# Mutations in a nanobody loop facing ribosomal protein bL9

The target is bacterial large ribosomal subunit protein bL9, a component of the ribosome's large subunit. The binder is a nanobody, numbered sequentially along its chain. All structures and outcomes here are computed, not measured: when this document speaks of an effect on binding, it means what a model predicts, and whether any design really binds is unknown.

Target sequence: MRVILLQDIKGLGKKFDVKEVKSGYARNFLLPKNLAKIATEKSIKEIERQKTIVRKRIENLKEAREAIAEKLKEKEFHFYVEVGEHQEVFGSITKDDVKRAIKDFITFLPPDLEKEILKKIKIDSNRTLKTLGEHLVEVNLGEGLEFQIKAILNQKALNNG

The site combines a strand (His78 to Val81), a helix (Asp97 to Phe105) and nearby loops. It offers greasy and aromatic surface at Phe79, Tyr80, Phe90 and Phe105, negative charge at Glu82, Asp97 and Asp104, and positive charge at Lys75, Arg100 and Lys156.

Starting nanobody sequence: QVQLVESGGGLVQPGGSLRLSCAASGFTLSDYDMGWFRQDPGKEREFVAALSSSDGSTAYADSVKGRFTISRDNAKNTLYLQMNNPKPEDTAVYYCARFVSLSGRPWNVAVVYWGQGTQVTVSS

A model of the two together, with the target as the first chain:
Amino acid sequence: MRVILLQDIKGLGKKFDVKEVKSGYARNFLLPKNLAKIATEKSIKEIERQKTIVRKRIENLKEAREAIAEKLKEKEFHFYVEVGEHQEVFGSITKDDVKRAIKDFITFLPPDLEKEILKKIKIDSNRTLKTLGEHLVEVNLGEGLEFQIKAILNQKALNNG
Amino acid sequence: QVQLVESGGGLVQPGGSLRLSCAASGFTLSDYDMGWFRQDPGKEREFVAALSSSDGSTAYADSVKGRFTISRDNAKNTLYLQMNNPKPEDTAVYYCARFVSLSGRPWNVAVVYWGQGTQVTVSS
């Protein structure tokens, strides 16, 4: 019996592979558990259509990551932070703080692409954002796309009051 | 797309009053922390006033406290800065800003969007 796998199955194959299996194995295990479906001309055609959709989505995500990187490289991210009497920065800027500023800036994508890309954002932890002035922050948008953004830490103009 | 457009700047005499407006488009202004900054030529932008989206709380730079008031009109999607008793030292370009509150300290912020600015000149 020929079946199309609906997920990766160790020892058998990967998602969307067409495999020849014993009929009992298919009818009593694979098919009832929705681990595979019967390979017909119609179901094979549908799987090829789904593969095309997935491939197009991957390309759209790649293009979106590149567009985001271009816009982020051009932007200066200004942070306004409280300092003490001796210029010590209170509440250093965390990786999550940088992510939130980036997420808030990225509002020009379809929501599904935006969500996928935001899920993979990584901020380089090698740098400490604890001093006033300019910092270069390393950003990874996934799939090896890595670049620097400019973060500028400014003192809030709030005096002790 | 997010846009902030300031208006209402101009020449004002000391002791007078002026109201700046910031029309927001592309987002609902009341969902975000908003504020005003100002900049003299050749200097860094400095904080003037902020308004929290979450509880409506406000913060002011000491130099303007008691004279300036930040407010918003949700129906018009517009932020305001009421400038009473302006001084020559208040002469600057005023910028509307949308920002993200940071962890750890109140009013530590990242400014994500700036407006184009409106000039305020207080005659001496």
């Amino acid at each position: 019996m020929r079946v199309i796998l609906l997920q990766d199955i160790k020892g058998l194959g990967k998602k969307f592979d067409v495999k020849e299996v014993k009929s009992g194995y298919a009818r009593n295990f694979l098919l009832p558990k929705n681990l595979a479906k019967i390979a017909t001309e119609k179901s094979i055609k549908e799987i090829e259509r789904q593969k095309t959709i997935v491939r197009k989505r991957i390309e759209n995500l790649k293009e979106a990551r590149e567009a985001i990187a271009e816009k982020l490289k051009e932007k200066e991210f200004h942070f306004y932070v409280e300092v003490g009497e001796h210029q010590e920065v209170f509440g250093s800027i965390t990786k999550d703080d940088v992510k939130r500023a980036i997420k808030d800036f990225i509002t020009f994508l379809p929501p599904d692409l935006e969500k996928e890309i935001l899920k993979k954002i990584k901020i380089d932890s090698n740098r400490t954002l604890k001093t006033l002035g300019e910092h270069l922050v390393e950003v990874n948008l996934g799939e090896g796309l890595e670049f620097q953004i400019k973060a500028i830490l400014n003192q809030k103009a709030l005096n002790n009051g | 797309q997010v846009q902030l457009v300031e208006s209402g700047g101009g020449l004002v005499q000391p002791g007078g009053s002026l109201r700046l407006s910031c029309a927001a488009s592309g987002f609902t202004l009341s969902d975000y922390d908003m504020g005003w900054f100002r900049q003299d030529p050749g200097k860094e932008r400095e904080f003037v006033a902020a308004l929290s989206s979450s509880d409506g709380s406000t913060a002011y730079a000491d130099s303007v406290k008691g004279r300036f008031t930040i407010s918003r009109d949700n129906a018009k999607n517009t932020l305001y800065l009421q400038m009473n008793n302006p001084k020559p030292e208040d002469t600057a370009v005023y910028y509307c800003a949308r920002f993200v509150s940071l962890s750890g300290r109140p009013w530590n912020v990242a400014v994500v969007y700036w407006g184009q600015g409106t000039q305020v000149t207080v005659s001496s």

The nanobody reaches this site mainly through its long third loop, CDR3, with help from framework residues such as Phe37, Phe47 and Trp114. This starting design is the first parent. Each variant is compared with the current parent, and replaces it only if it is predicted to be better.

## Valine 100 to asparagine, valine 112 to glycine

What happens when two CDR3 valines change together, one to a polar side chain and one to none? The variant shows a large predicted loss, so the parent stays. In the parent, Val100 rests against the target's Arg100 and Asp104, while Val112 covers Asp104 and Phe105 and its backbone hydrogen-bonds Lys75. The variant's pose is too uncertain to read new contacts. Losing nonpolar surface at both places is a likely cause, but the two mutations cannot be separated.

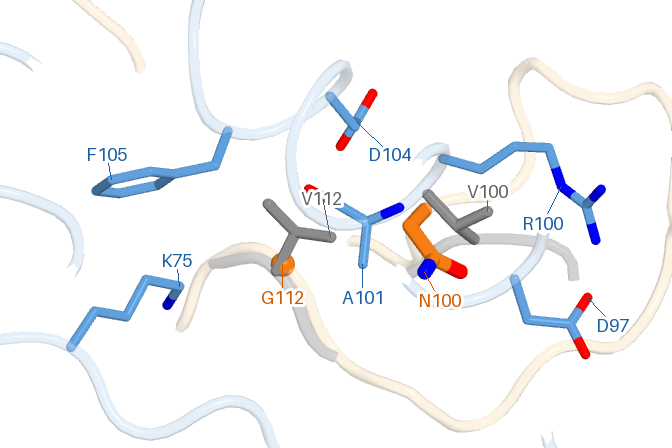
Valine 100 to asparagine and valine 112 to glycine, laid onto the parent's pose, with old side chains gray, new ones orange and target residues blue, including Arg100, Asp104 and Phe105. The close-ups each come from a single predicted structure, whose polar contacts are dashed; only those that persist from model to model count as bonds in the text.

## Tyrosine 32 to arginine, alanine 110 to asparagine

Can CDR1 take a positive charge near the target's Asp104 while CDR3 takes a larger, polar residue at 110? The predicted effect is strongly negative, and the parent is kept. Tyr32 makes only slight contact with Asp104, whereas Ala110 sits against Phe79. No reliable pose shows where the new side chains go. Polar asparagine probably suits Phe79 poorly, though the arginine may share the blame.

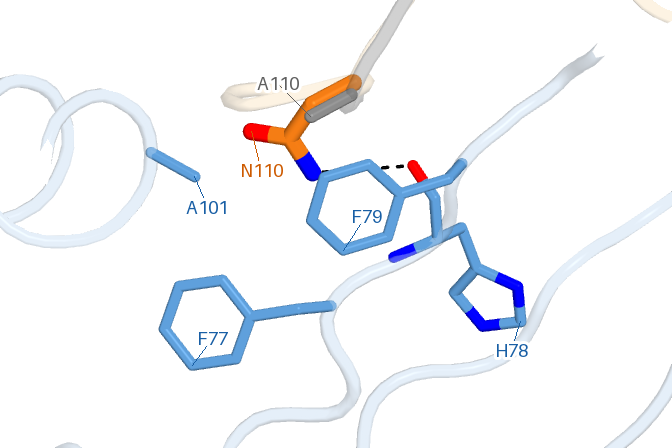
Alanine 110 to asparagine, with target residues His78, Phe79 and Ala101 among those drawn.

## Tyrosine 32 to glutamate, serine 101 to aspartate

What if both CDR1 and the tip of CDR3 gain a negative charge? This variant carries a large predicted loss and is not adopted. In the parent, Tyr32 lightly touches Asp104, and the backbone of Ser101 hydrogen-bonds the target's Arg100. The model gives no dependable placement for either replacement. Glutamate 32 would likely be repelled by Asp104, but the test does not show which mutation does the damage.

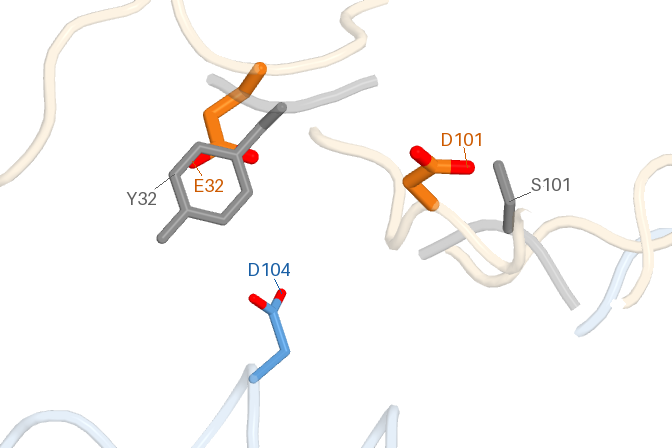
Serine 101 to aspartate and tyrosine 32 to glutamate, with the target's Asp104.

## Arginine 105 to lysine, valine 109 to isoleucine

Does it matter if CDR3 keeps its positive charge at 105 but gains a little bulk at 109? Hardly: binding is predicted to be about the same, and the parent remains. Arg105 pairs with Glu82 and lies against Phe90; Lys105 instead pairs with Asp97 and hydrogen-bonds the backbone of Ser92. Ile109 keeps both the backbone pairing and the packing with Tyr80. Asn108 loses one bond, to Phe90's backbone, while Trp114 gains contact with His78. One charge pairing seems to stand in for another.

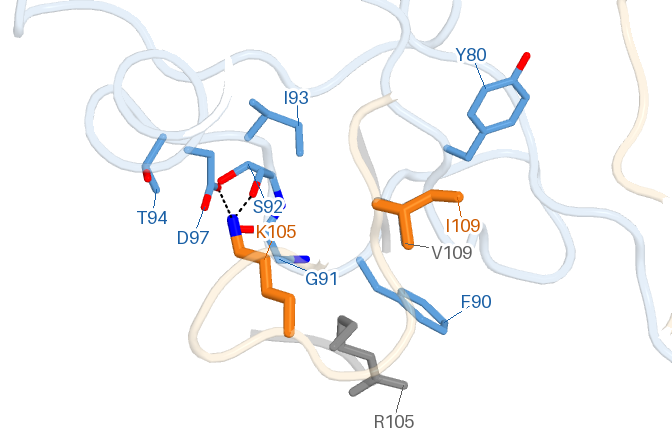
Arginine 105 to lysine and valine 109 to isoleucine, with target residues Tyr80, Phe90, Ser92 and Asp97 among those drawn.

## Tyrosine 32 to phenylalanine, arginine 105 to phenylalanine

Could the design do without a hydroxyl in CDR1 and a charge in CDR3? There is a clear predicted gain, and this variant becomes the parent, carrying both phenylalanines forward. Phe32 touches Asp104 as lightly as the tyrosine did. At 105, the charge pairing with Glu82 and the contact with Phe90 disappear, and Phe105 shows no steady target contact in this model. The contacts therefore do not explain the gain, nor which mutation supplies it.

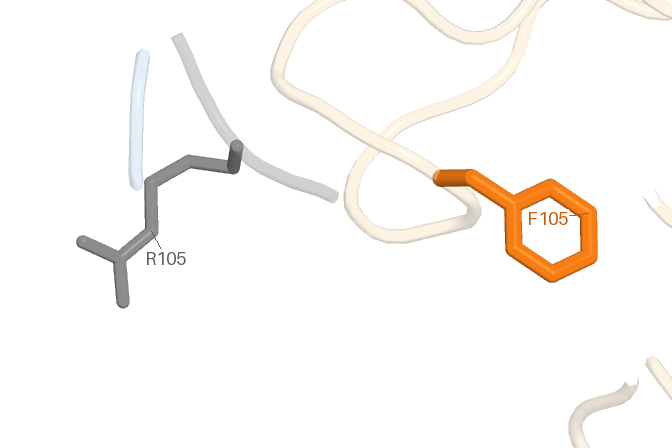
Arginine 105 to phenylalanine, with the old binder laid onto the new pose and no target residue close enough to be drawn.

## Valine 111 to threonine

Will a side chain of similar size but greater polarity serve at 111? It brings a large predicted loss, leaving the parent in place. This CDR3 valine pairs backbone to backbone with His78 and presses its side chain on Tyr80. The threonine variant has no trustworthy pose to compare. Since the two residues are close in size, the added polarity beside Tyr80 is the likelier problem.

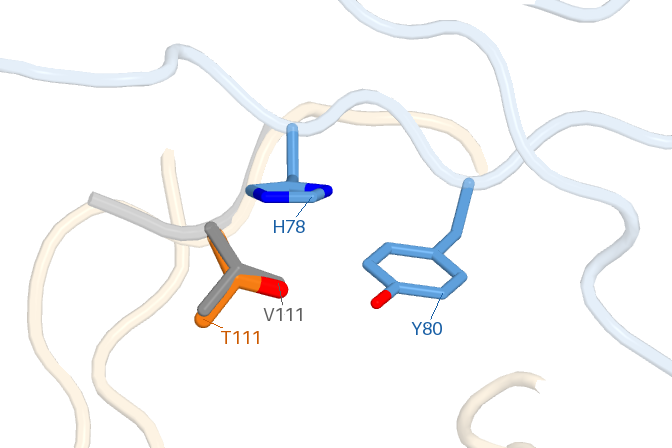
Valine 111 to threonine, laid onto the parent's pose, with target residues His78 and Tyr80.

## Serine 101 to glutamate

What does a longer, negatively charged side chain do at 101 in CDR3? The predicted effect is positive, and glutamate 101 joins the two phenylalanines in the new parent. The backbone bond to the target's Arg100 is present before and after, and the glutamate side chain makes no recorded contact of its own. Its charge may favor nearby Arg100 from a distance, but the contacts do not establish this.

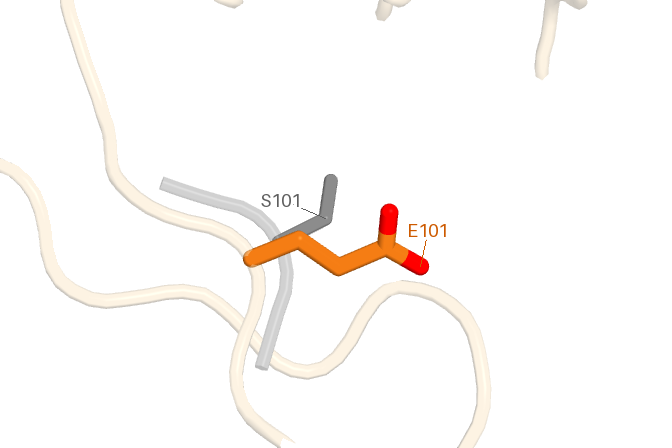
Serine 101 to glutamate, with no target residue close enough to be drawn.

## Phenylalanine 105 to lysine

If a positive charge returns to 105, does Glu82 reward it? The answer is a plain predicted loss, and Phe105 stays. In this parent, Phe105 does rest on Glu82 and Phe90, and Lys105 touches the same two residues, without a recorded charge pairing. Elsewhere, framework Glu46 lets go of Leu158 and Phe47 loses its backbone pairing with Lys156, while Asn108 gains a bond to Lys156. An aromatic ring probably suits Phe90 better than lysine does.

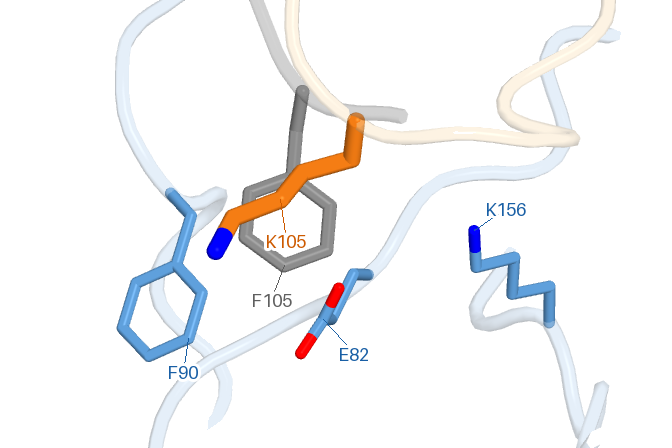
Phenylalanine 105 to lysine, with target residues Glu82, Phe90 and Lys156.

## Phenylalanine 105 to tryptophan, valine 112 to tryptophan

Is more aromatic surface better at both ends of the CDR3 contact? The model predicts a large loss, and the parent is unchanged. Trp105 has no steady contact, where Phe105 met Glu82 and Phe90. Trp112 touches more of the target than valine did, adding Phe77 and Ala101 to Asp104 and Phe105. Yet Phe32 and Arg98 lose contacts with Asp104, and Glu46 loses its bond to Leu158. Excess bulk may disturb the fit, though neither tryptophan is tested alone.

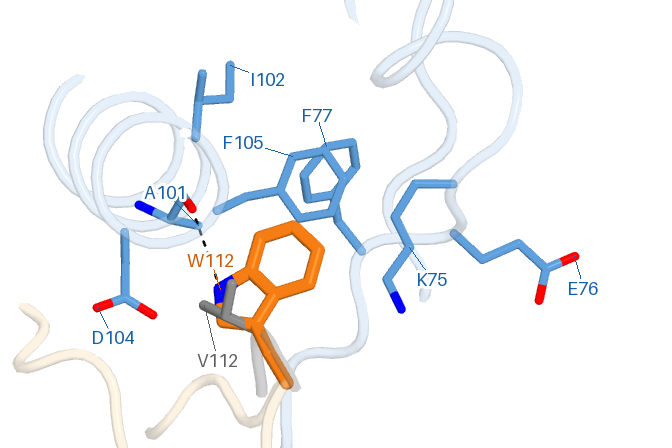
Valine 112 to tryptophan, with target residues Lys75, Phe77, Ala101, Asp104 and Phe105 among those drawn.

## Glutamate 101 to asparagine, asparagine 108 to arginine

What follows when 101 gives up its charge and 108 takes on the opposite one? A large predicted loss follows, and neither mutation is kept. Asn101 preserves the backbone bond to Arg100. Asn108, however, had packed on Val81 and hydrogen-bonded the backbones of Glu82 and Phe90; Arg108 turns to the backbones of Gly91 and Ser92 and pairs with Asp97. The new charge pairing evidently does not make up for what is lost, which includes Glu46's contacts with Leu158.

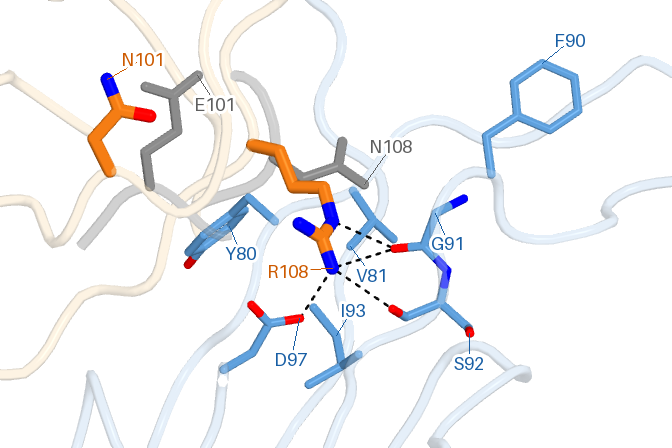
Asparagine 108 to arginine and glutamate 101 to asparagine, with target residues Val81, Phe90, Ser92 and Asp97 among those drawn.

## Leucine 102 to histidine

Can a polar ring replace leucine at 102? The predicted loss is large, and leucine remains. From CDR3, Leu102 packs on Phe79 and Asp97. The histidine variant cannot be placed with confidence, so its contacts stay unknown. Histidine's greater polarity is probably a poor match for Phe79.

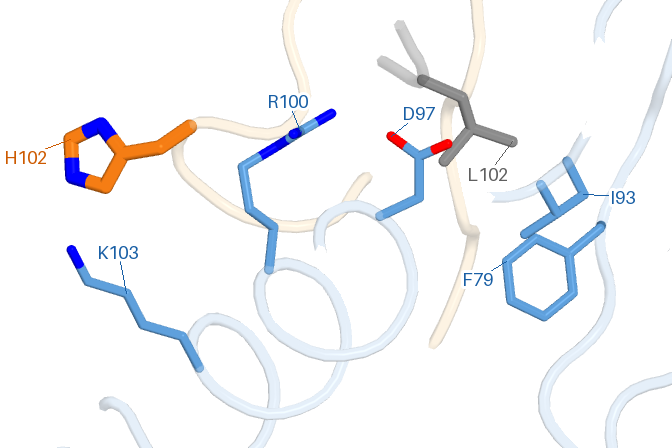
Leucine 102 to histidine, laid onto the parent's pose, with target residues Phe79, Asp97 and Arg100 among those drawn.

## Valine 112 to glutamine, tyrosine 113 to isoleucine

What if neighboring CDR3 residues trade character, the greasy one turning polar and the aromatic one aliphatic? Binding is predicted to fall sharply, and the parent holds. Val112 covers Asp104 and Phe105; Tyr113 also packs on Phe105 and hydrogen-bonds its backbone. With the pose unresolved, neither replacement can be followed. Both mutations probably weaken the cover over Phe105, but their shares are unknown.

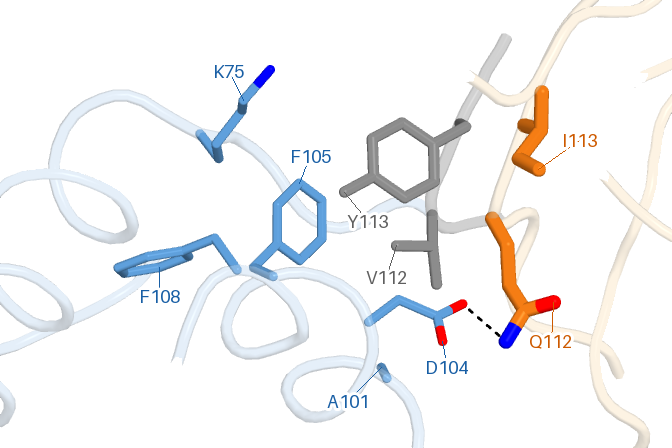
Valine 112 to glutamine and tyrosine 113 to isoleucine, with target residues Lys75, Asp104 and Phe105 among those drawn.

## Valine 109 to isoleucine

How does isoleucine 109 behave alone, now that the parent carries Phe32, Glu101 and Phe105? The predicted effect is strongly negative, so valine is retained. Ile109 keeps the backbone pairing with Tyr80 and even adds side-chain contact there. Meanwhile Phe47 loses its pairing with Lys156, Phe32 leaves Asp104 and Glu46 loses its bond to Leu158. The extra bulk may shift the rest of the binder, but the contacts do not fully explain so large a drop.

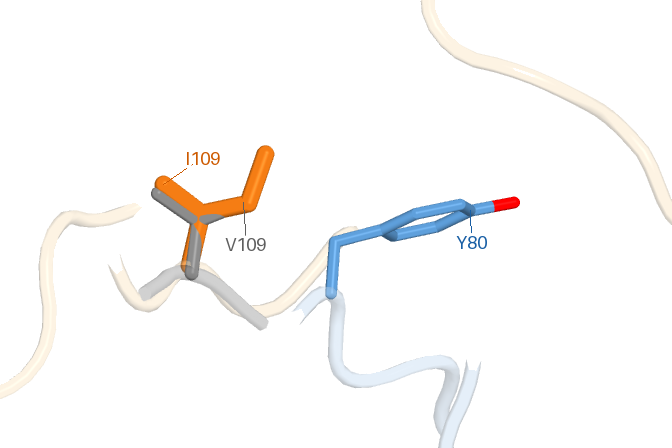
Valine 109 to isoleucine, with the target's Tyr80.

## Tyrosine 113 to phenylalanine

Is the hydroxyl of Tyr113 needed? Apparently not: predicted binding is about unchanged, and the parent is kept. Phe113 loses the hydrogen bond to Phe105's backbone but still packs on that residue. Leu102 gains contact with Ile93, while Phe32 and Arg98 each lose one contact. The retained aromatic ring probably does most of the work here.

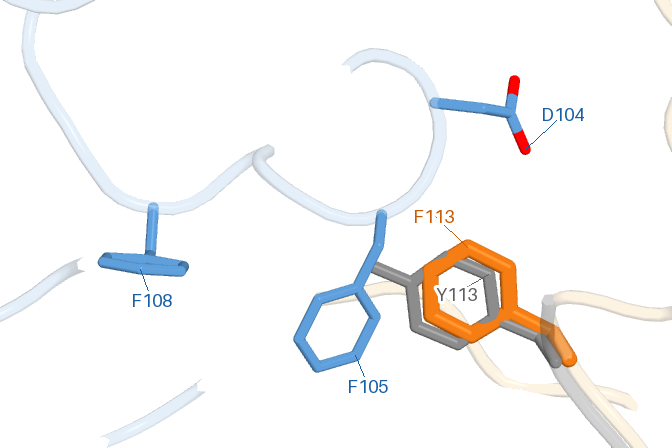
Tyrosine 113 to phenylalanine, with target residues Asp104, Phe105 and Phe108.

## Glutamate 101 to aspartate, tyrosine 113 to tryptophan

Would a shorter acid at 101 and a larger ring at 113 do as well? The variant suffers a large predicted loss and is set aside. Asp101 keeps the backbone bond to Arg100. Trp113 still packs on Phe105 and gains hydrogen bonds to Asp104, yet Arg98 loses its bond to Asp104's backbone and Phe32 and Glu46 lose contacts too. Tryptophan's size may crowd its neighbors, but the shorter acid could also contribute.

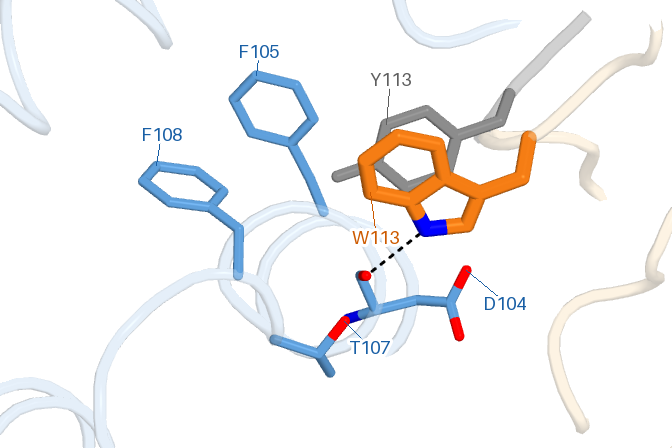
Tyrosine 113 to tryptophan, with target residues Asp104, Phe105, Thr107 and Phe108.

## Serine 103 to glycine

What is the side chain of Ser103 worth? Removing it gives a large predicted loss, and serine stays. Ser103 hydrogen-bonds Asp97 through both its backbone and its side chain; Gly103 keeps no steady contact. Phe105 also loses Glu82 and Phe90. Glycine has no polar side chain to offer Asp97, which probably accounts for part of the drop.

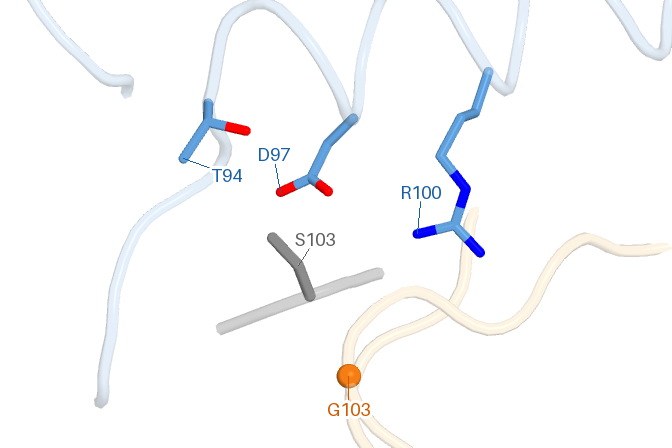
Serine 103 to glycine, with target residues Thr94, Asp97 and Arg100.

## Valine 112 to glutamate

Does a negative charge work at 112, tested alone? It produces a large predicted loss, and valine is kept. Val112's backbone bonds Lys75 while its side chain lies on Asp104 and Phe105. The glutamate pose is not reliable enough to interpret. A charged side chain is likely a poor substitute for valine against Phe105, and Asp104 would repel it.

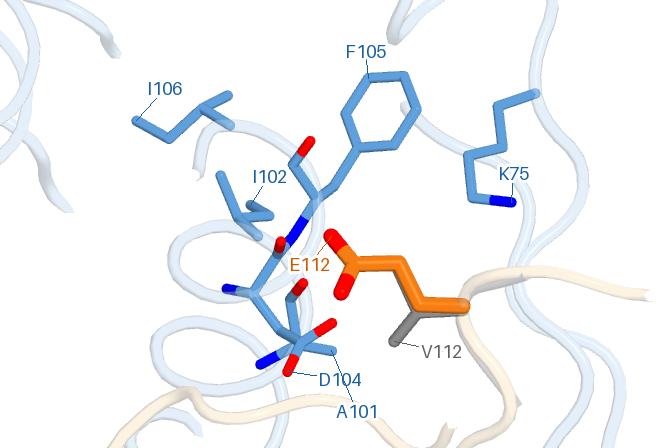
Valine 112 to glutamate, laid onto the parent's pose, with target residues Lys75, Asp104 and Phe105 among those drawn.

## Serine 103 to asparagine

If 103 needs a polar group, will a larger one do? The predicted loss is again large, and the parent stands. Asn103 only grazes Asp97 and Arg100, without the two hydrogen bonds serine makes to Asp97. Phe32 and Glu46 also lose contacts. Polarity alone seems insufficient; asparagine's greater size may prevent the same close approach.

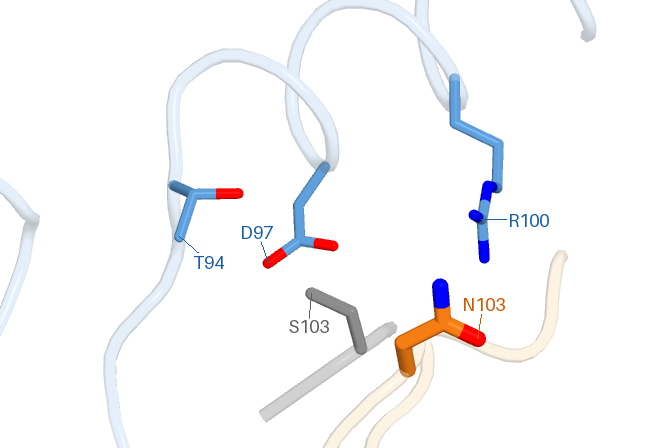
Serine 103 to asparagine, with target residues Thr94, Asp97 and Arg100.

## The best design

The overall best is the last parent, with tyrosine 32 to phenylalanine, serine 101 to glutamate and arginine 105 to phenylalanine. It has a large predicted gain over the starting nanobody, and its modelled interface is confident.

Final nanobody sequence: QVQLVESGGGLVQPGGSLRLSCAASGFTLSDFDMGWFRQDPGKEREFVAALSSSDGSTAYADSVKGRFTISRDNAKNTLYLQMNNPKPEDTAVYYCARFVELSGFPWNVAVVYWGQGTQVTVSS

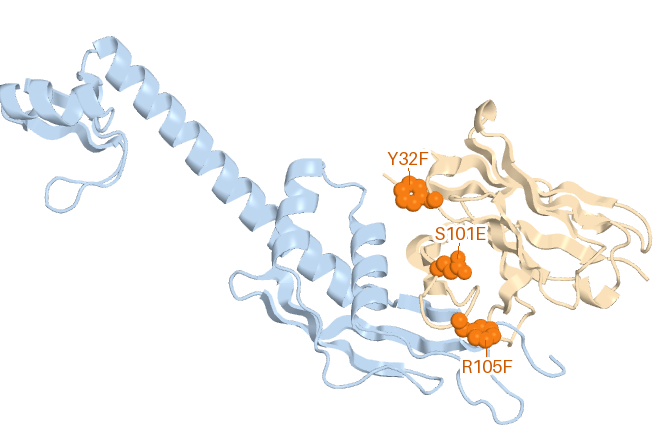
The whole final complex, with the target pale blue, the binder pale orange and the side chains that differ from the start shown as orange spheres.

## What this target wants from a binder

The predictions favor a CDR3 that lays compact, nonpolar side chains along the strand and helix. Valine at 111 and leucine at 102 should stay nonpolar, facing Tyr80 and Phe79. Valine at 112 is also favored: glutamate fails there alone, and glycine, glutamine and tryptophan fail in company. Position 113 wants an aromatic ring on Phe105, with or without a hydroxyl, while tryptophan there remains doubtful.

Serine 103 is a small polar anchor for Asp97, and neither glycine nor asparagine replaces it. Phenylalanine is preferred to lysine at 105. Glutamate is preferred to serine at 101, for reasons the contacts leave open. Valine is the safer choice at 109, although isoleucine is tolerated in the earlier parent alongside lysine 105.

Avoid polar or oversized replacements where the loop already fits closely, and do not count on a new contact to repay lost ones. Cautions about positions 32, 100, 108 and 110 are weaker, because their unfavorable mutations are tested only in pairs.